Designing a minibinder against ejaculatory bulb-specific protein 3

Our target is ejaculatory bulb-specific protein 3 from Papilio machaon: MKTILALTVLVGLAATTLAYSTEHDDLDIAAIVADKNELQKFIDCFTEKAPCTKLTQDFKSKLPEVVREACEKCNPIQKQKLKIFLDGLNEKFPEEYNALKKQFDPTGKLFEALNAALAKA

We start from this minibinder of 94 residues: SNLPPRERRRAERRIDRANDRTAERLNARLQRLFEQLEQARERLQQALQQGNQGNQQEIQRLRRRIRRLERLIERVRQQMQRALHRYFAAAAAV

Co-folded model of the target and the binder:
Amino acid sequence: MKTILALTVLVGLAATTLAYSTEHDDLDIAAIVADKNELQKFIDCFTEKAPCTKLTQDFKSKLPEVVREACEKCNPIQKQKLKIFLDGLNEKFPEEYNALKKQFDPTGKLFEALNAALAKA
Amino acid sequence: SNLPPRERRRAERRIDRANDRTAERLNARLQRLFEQLEQARERLQQALQQGNQGNQQEIQRLRRRIRRLERLIERVRQQMQRALHRYFAAAAAV
């Protein structure tokens, strides 16, 4: 079994599913966004143009819930980092970002609510 | 949803776990297919660089394998998109 799958089974408790993991809280999102090659690894994973790494899969696995709930389970630092990340995607990969939004939000209302929630952070 | 809060949270966790398992399985398959595709493309490039009659059958076999792998990769991508759609439908029902 892969470590993530085994951990998910063991942590089927409410505490980890109610709050997002801090495993990547020390990750330098600004550095990732500044490096177009690193940022491309994320957008290619999210749009299924390339397989995900462990890191990008961790982000992708949370993306449907984050979009659906407008980052309700995010702490303020996670909201700030997500805003930086999404702004970077829109700036550097606008066509791919539009495709991602269409895939995760066919009606367009979820990303509108998400962006509003991130702007208040 | 009409479920009590505790039951709703339990259902949401179940949906999230199932989605995570599906996403991990499909990503693992996608990774293996891309590895095979990369290997086949590399072998094809090597065969084309050597250019001779002895490699013509191998070149054709490699081209067919590449097309098959590309179709399988597209099928996995479609499975990932359907899984995402099922996630949103299931989450909305809760």

Every structure and every effect we discuss comes from computation, and none from experiment.

1. We begin with M to K at position 80, in the binder's second helix, where the methionine rests against the target's E48. Predicted affinity is far lower, and we keep the starting design. The mutant has no reliable placement on the target, so there are no new contacts to inspect. Lysine beside glutamate looks attractive on paper, but this spot probably needs a nonpolar side chain lying along the glutamate's carbon atoms.

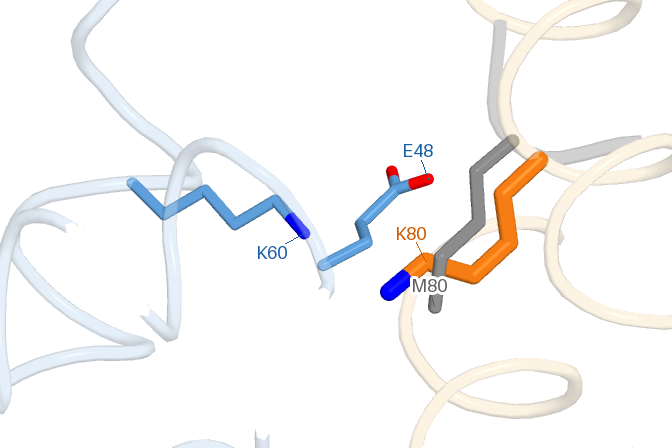
M to K at binder position 80 beside the target's E48 and K60, with the old side chain gray, the new one orange and target residues blue. The close-ups each come from a single predicted structure, whose polar contacts are dashed; a bond that most other predictions lack is treated as absent in the text.

2. Now take N to A at position 27, in the first helix. The asparagine touches the target's C52 and makes a hydrogen bond to its backbone. This edit is expected to hurt badly, and no convincing complex emerges. Alanine is shorter and its side chain cannot form hydrogen bonds, so we may have removed a polar anchor.

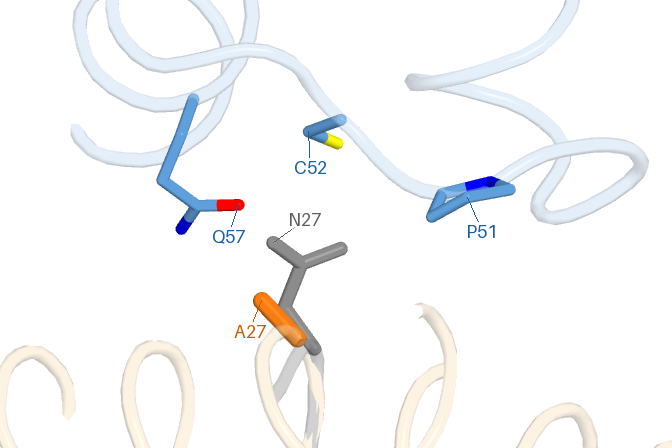
N to A at binder position 27, overlaid on the earlier pose, with the target's P51, C52 and Q57.

3. Further along that helix, we try F to R at position 34, where the ring lies against the target's A50 and P51. Computed binding goes down sharply, and the binder's placement becomes uncertain. Aromatic rings sit well against proline, and a flexible, charged arginine is presumably a poor cover for this small nonpolar patch of loop.

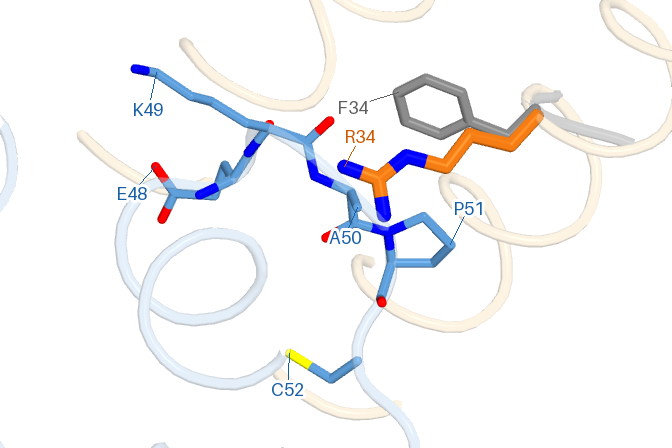
F to R at binder position 34, overlaid on the earlier pose, with target residues E48 through C52.

4. The next mutant has A to E at position 91, toward the end of the second helix. The alanine touches the target's R68. The mutant is expected to be a much weaker binder. We might imagine a salt bridge to that arginine, but there is no trustworthy structure to show one. One possibility is that stripping water from the glutamate costs more than any pairing returns.

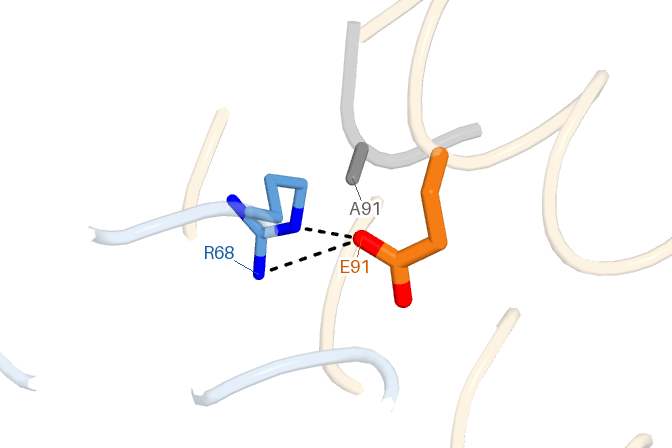
A to E at binder position 91, with the target's R68.

5. Consider L to M at position 84, in the second helix, where the leucine nestles among the target's P64, Q103 and F104. Predicted affinity is lower, so the leucine stays. Of those partners, methionine retains only F104. Elsewhere, the binder's N27 leaves the target's C52 to touch Q57 and hydrogen bond with K60, while the binder's L30 meets the target's E48. The unbranched, flexible methionine may fill this site less snugly, though with so much shifting we cannot blame any one contact.

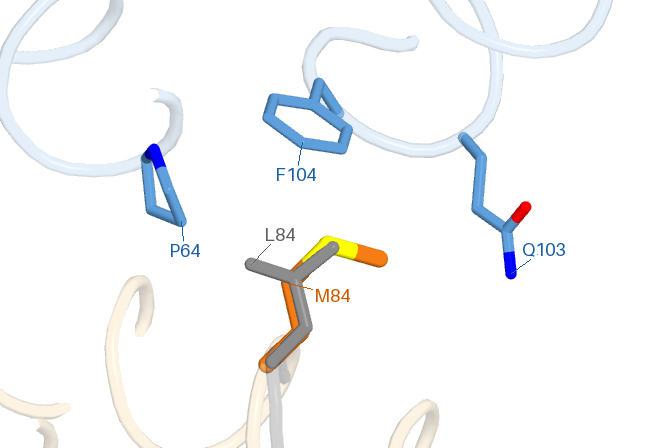
L to M at binder position 84, with the target's P64, Q103 and F104.

6. Back in the first helix, we have R to A at position 17, a residue with no consistent contact with the target. The edit is expected to reduce affinity. The alanine has no lasting partner either, and the only new contact is between the binder's N27 and the target's Q57. The contacts do not explain this result.

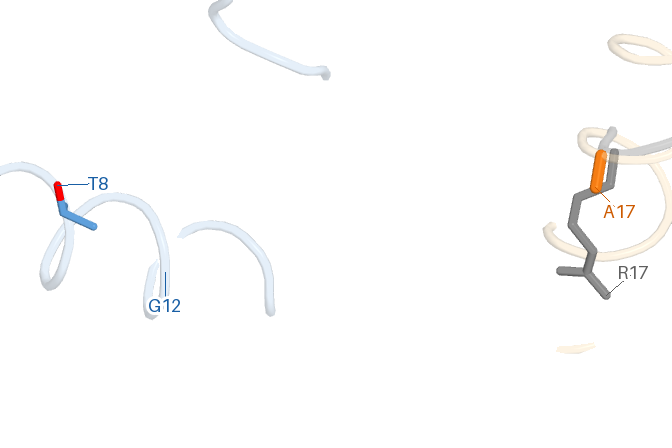
R to A at binder position 17, with the target's T8 and G12.

7. What about R to H at position 77? This arginine, in the second helix, lies along the target's E48 and hydrogen bonds to its backbone. Computed binding goes down a long way, leaving no dependable picture of the complex. Histidine probably lacks the reach to replace arginine here. The starting sequence remains the best design so far.

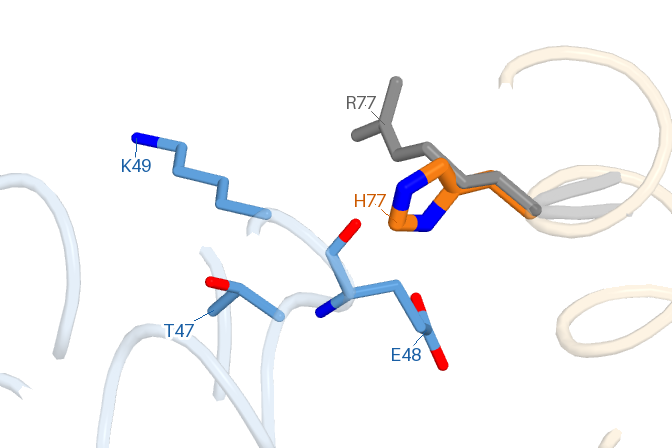
R to H at binder position 77, overlaid on the earlier pose, with the target's T47, E48 and K49.

8. We turn to N to Y at position 19, in the first helix, where the asparagine only grazes the target's P64. Predicted affinity is higher, and this mutant becomes the best design so far. The tyrosine settles against P64, and the binder's L30 gains a contact with the target's E48. The likely reason is that the large ring spans a gap and covers nonpolar surface that asparagine hardly reaches. We carry Y19 forward.

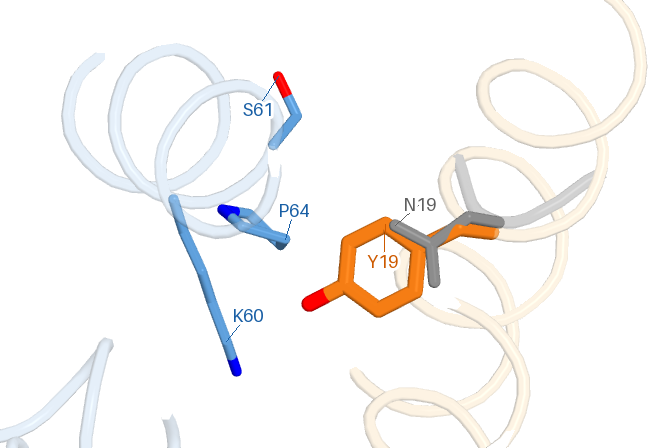
N to Y at binder position 19, with the old binder overlaid on the new pose beside the target's K60, S61 and P64.

9. On that background comes N to L at position 27. Here the asparagine touches the target's P51 and C52, with its hydrogen bond to the C52 backbone. The edit is expected to reduce affinity greatly, and the mutant cannot be placed with confidence. Leucine is close to asparagine in size yet fares as poorly as alanine, which suggests that the polar amide matters more than bulk.

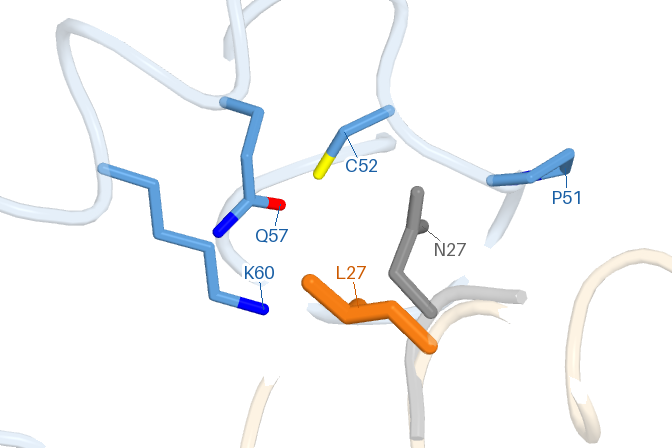
N to L at binder position 27, overlaid on the earlier pose, with the target's P51, C52, Q57 and K60.

10. Next is R to P at position 77, where the arginine still holds the target's E48 through packing and a backbone hydrogen bond. This is expected to be a far weaker binder, with no well-defined bound arrangement. Proline cannot donate that hydrogen bond, and it also tends to break helices. Since histidine does badly here too, losing the arginine may be explanation enough.

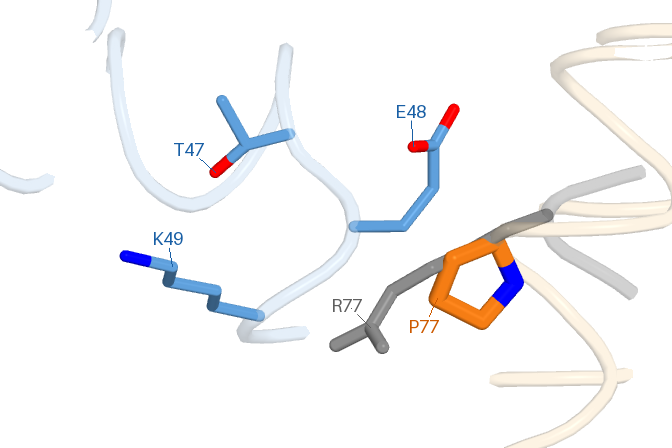
R to P at binder position 77, with the target's T47, E48 and K49.

11. Now we look at E to Q at position 24, in the first helix, where the glutamate just brushes the target's Q57. Computed binding is about the same, and we keep the glutamate. Glutamine makes the same glancing contact. Because the edit removes a charge while preserving shape, that charge seems to matter little at this edge of the interface.

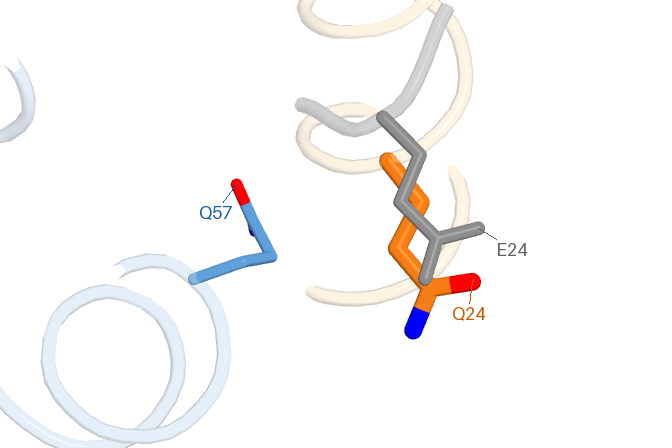
E to Q at binder position 24, with the target's Q57.

12. Here is M to L at position 80, replacing the methionine that leans on the target's E48. Predicted affinity is essentially unchanged, so the edit is not adopted. Leucine keeps the E48 contact, and the binder's F34 now reaches E48 as well. The binder's N27 lets go of the target's C52 and hydrogen bonds to K60 instead, so its particular partner may be negotiable. Set beside the lysine mutant, this suggests that position 80 accepts different shapes provided they are nonpolar.

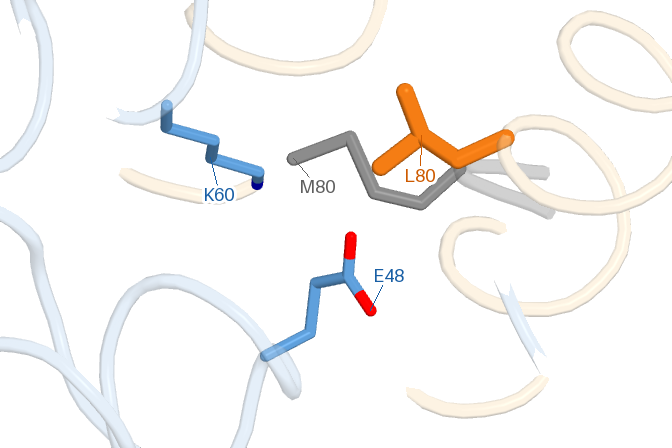
M to L at binder position 80, with the target's E48 and K60.

13. We return to F to R at position 34, this time with Y19 in the binder. The phenylalanine now covers the target's K49, A50 and P51. The edit is again expected to hurt severely, and again no credible complex appears. The tyrosine's added packing apparently cannot make up for losing the ring on this loop.

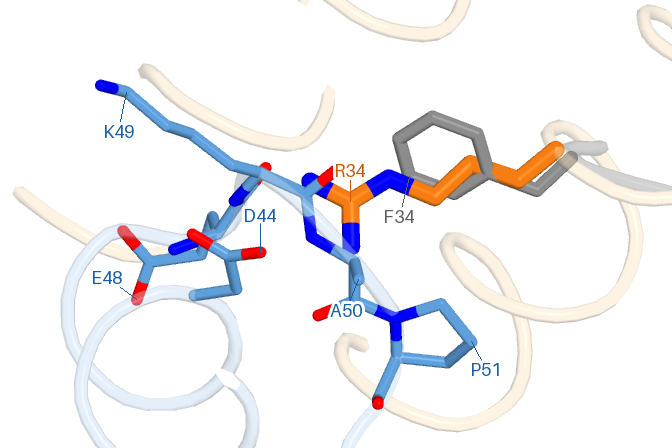
F to R at binder position 34, overlaid on the earlier pose, with the target's D44 and E48 through P51.

14. In the second helix we try F to K at position 88. This ring sits among the target's P64, R68, F104 and L110. Computed binding goes down steeply, and where the mutant would sit is unclear. Lysine would bring a charge into a largely hydrophobic site, next to an arginine that is already positive, and either feature could account for the loss.

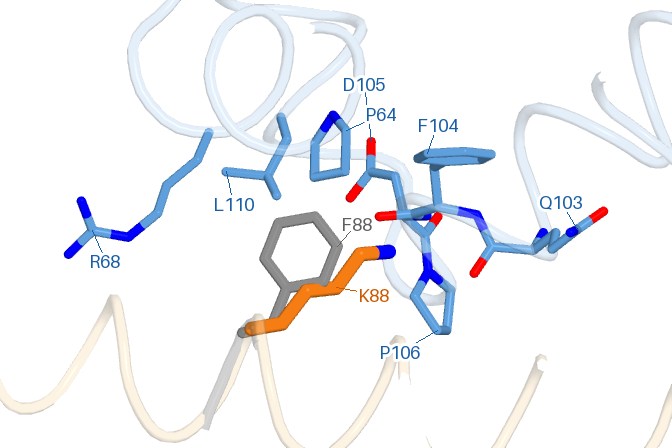
F to K at binder position 88, overlaid on the earlier pose, with target residues including P64, R68, F104 and L110.

15. One helical turn back, we have L to I at position 84, where the leucine contacts the target's P64, Q103 and F104. The edit is expected to enhance affinity, and I84 joins Y19 in the best design so far. Isoleucine keeps Q103 and F104 and gives up P64, while the binder's M80 gains a contact with the target's K60. Methionine at position 84 also loses P64, so that contact does not separate the two outcomes. Perhaps the compact, branched isoleucine seats the helix better against Q103 and F104.

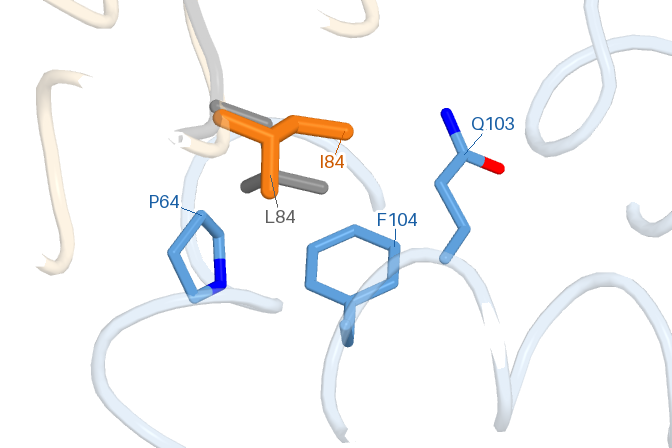
L to I at binder position 84, with the target's P64, Q103 and F104.

16. Now consider A to M at position 91, where the alanine sits against the target's R68. Predicted affinity stays about level, and we retain the alanine. Methionine touches the same arginine and finds no further partner. There seems to be room for a larger side chain, which points to charge rather than size as the trouble with glutamate here.

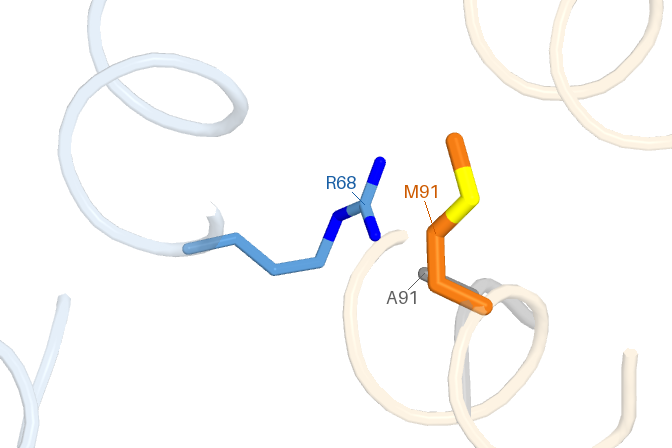
A to M at binder position 91, with the target's R68.

The best design overall carries N to Y at position 19 and L to I at position 84. Its predicted affinity is far higher than that of the starting design, and its interface is modelled with confidence. Here is its sequence: SNLPPRERRRAERRIDRAYDRTAERLNARLQRLFEQLEQARERLQQALQQGNQGNQQEIQRLRRRIRRLERLIERVRQQMQRAIHRYFAAAAAV

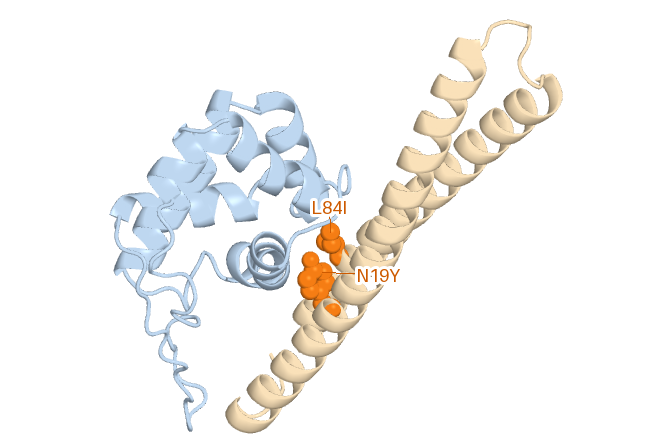
The whole final complex, with the target pale blue, the binder pale orange and the edited side chains, Y19 and I84, as orange spheres.

So what does this target want from a binder? The predictions favor a hold on two patches. One is the target's loop from E48 to C52. There they favor phenylalanine at binder position 34 to cover A50 and P51, a hydrogen-bonding asparagine at 27, an arginine at 77 that reaches the E48 backbone, and a nonpolar methionine or leucine at 80. The binder's L30 and Q31 also touch this loop, but no edit tests them.

The other patch lies around the target's P64, R68, Q103 and F104. Here the predictions favor aromatic and branched side chains: tyrosine at binder position 19 against S61 and P64, phenylalanine at 88, and isoleucine at 84, ahead of leucine and then methionine. The binder's Y87 adds packing and a hydrogen bond to the target's R68, although its importance is untested. Also untested are the binder's E12 and D16, which remain near like charges on the target, E69 and E65. Binder position 24 tolerates glutamine, and 91 tolerates methionine.

The predictions argue against putting charges in place of the nonpolar binder residues at 34, 80, 88 and 91, even where an opposite charge lies nearby on the target. They also discourage giving up the hydrogen-bonding side chains at 27 and 77, or trimming the binder's R17 to alanine, despite its lack of a regular partner. What they reward is keeping those residues while refining the nonpolar fit around the target's P64 and F104.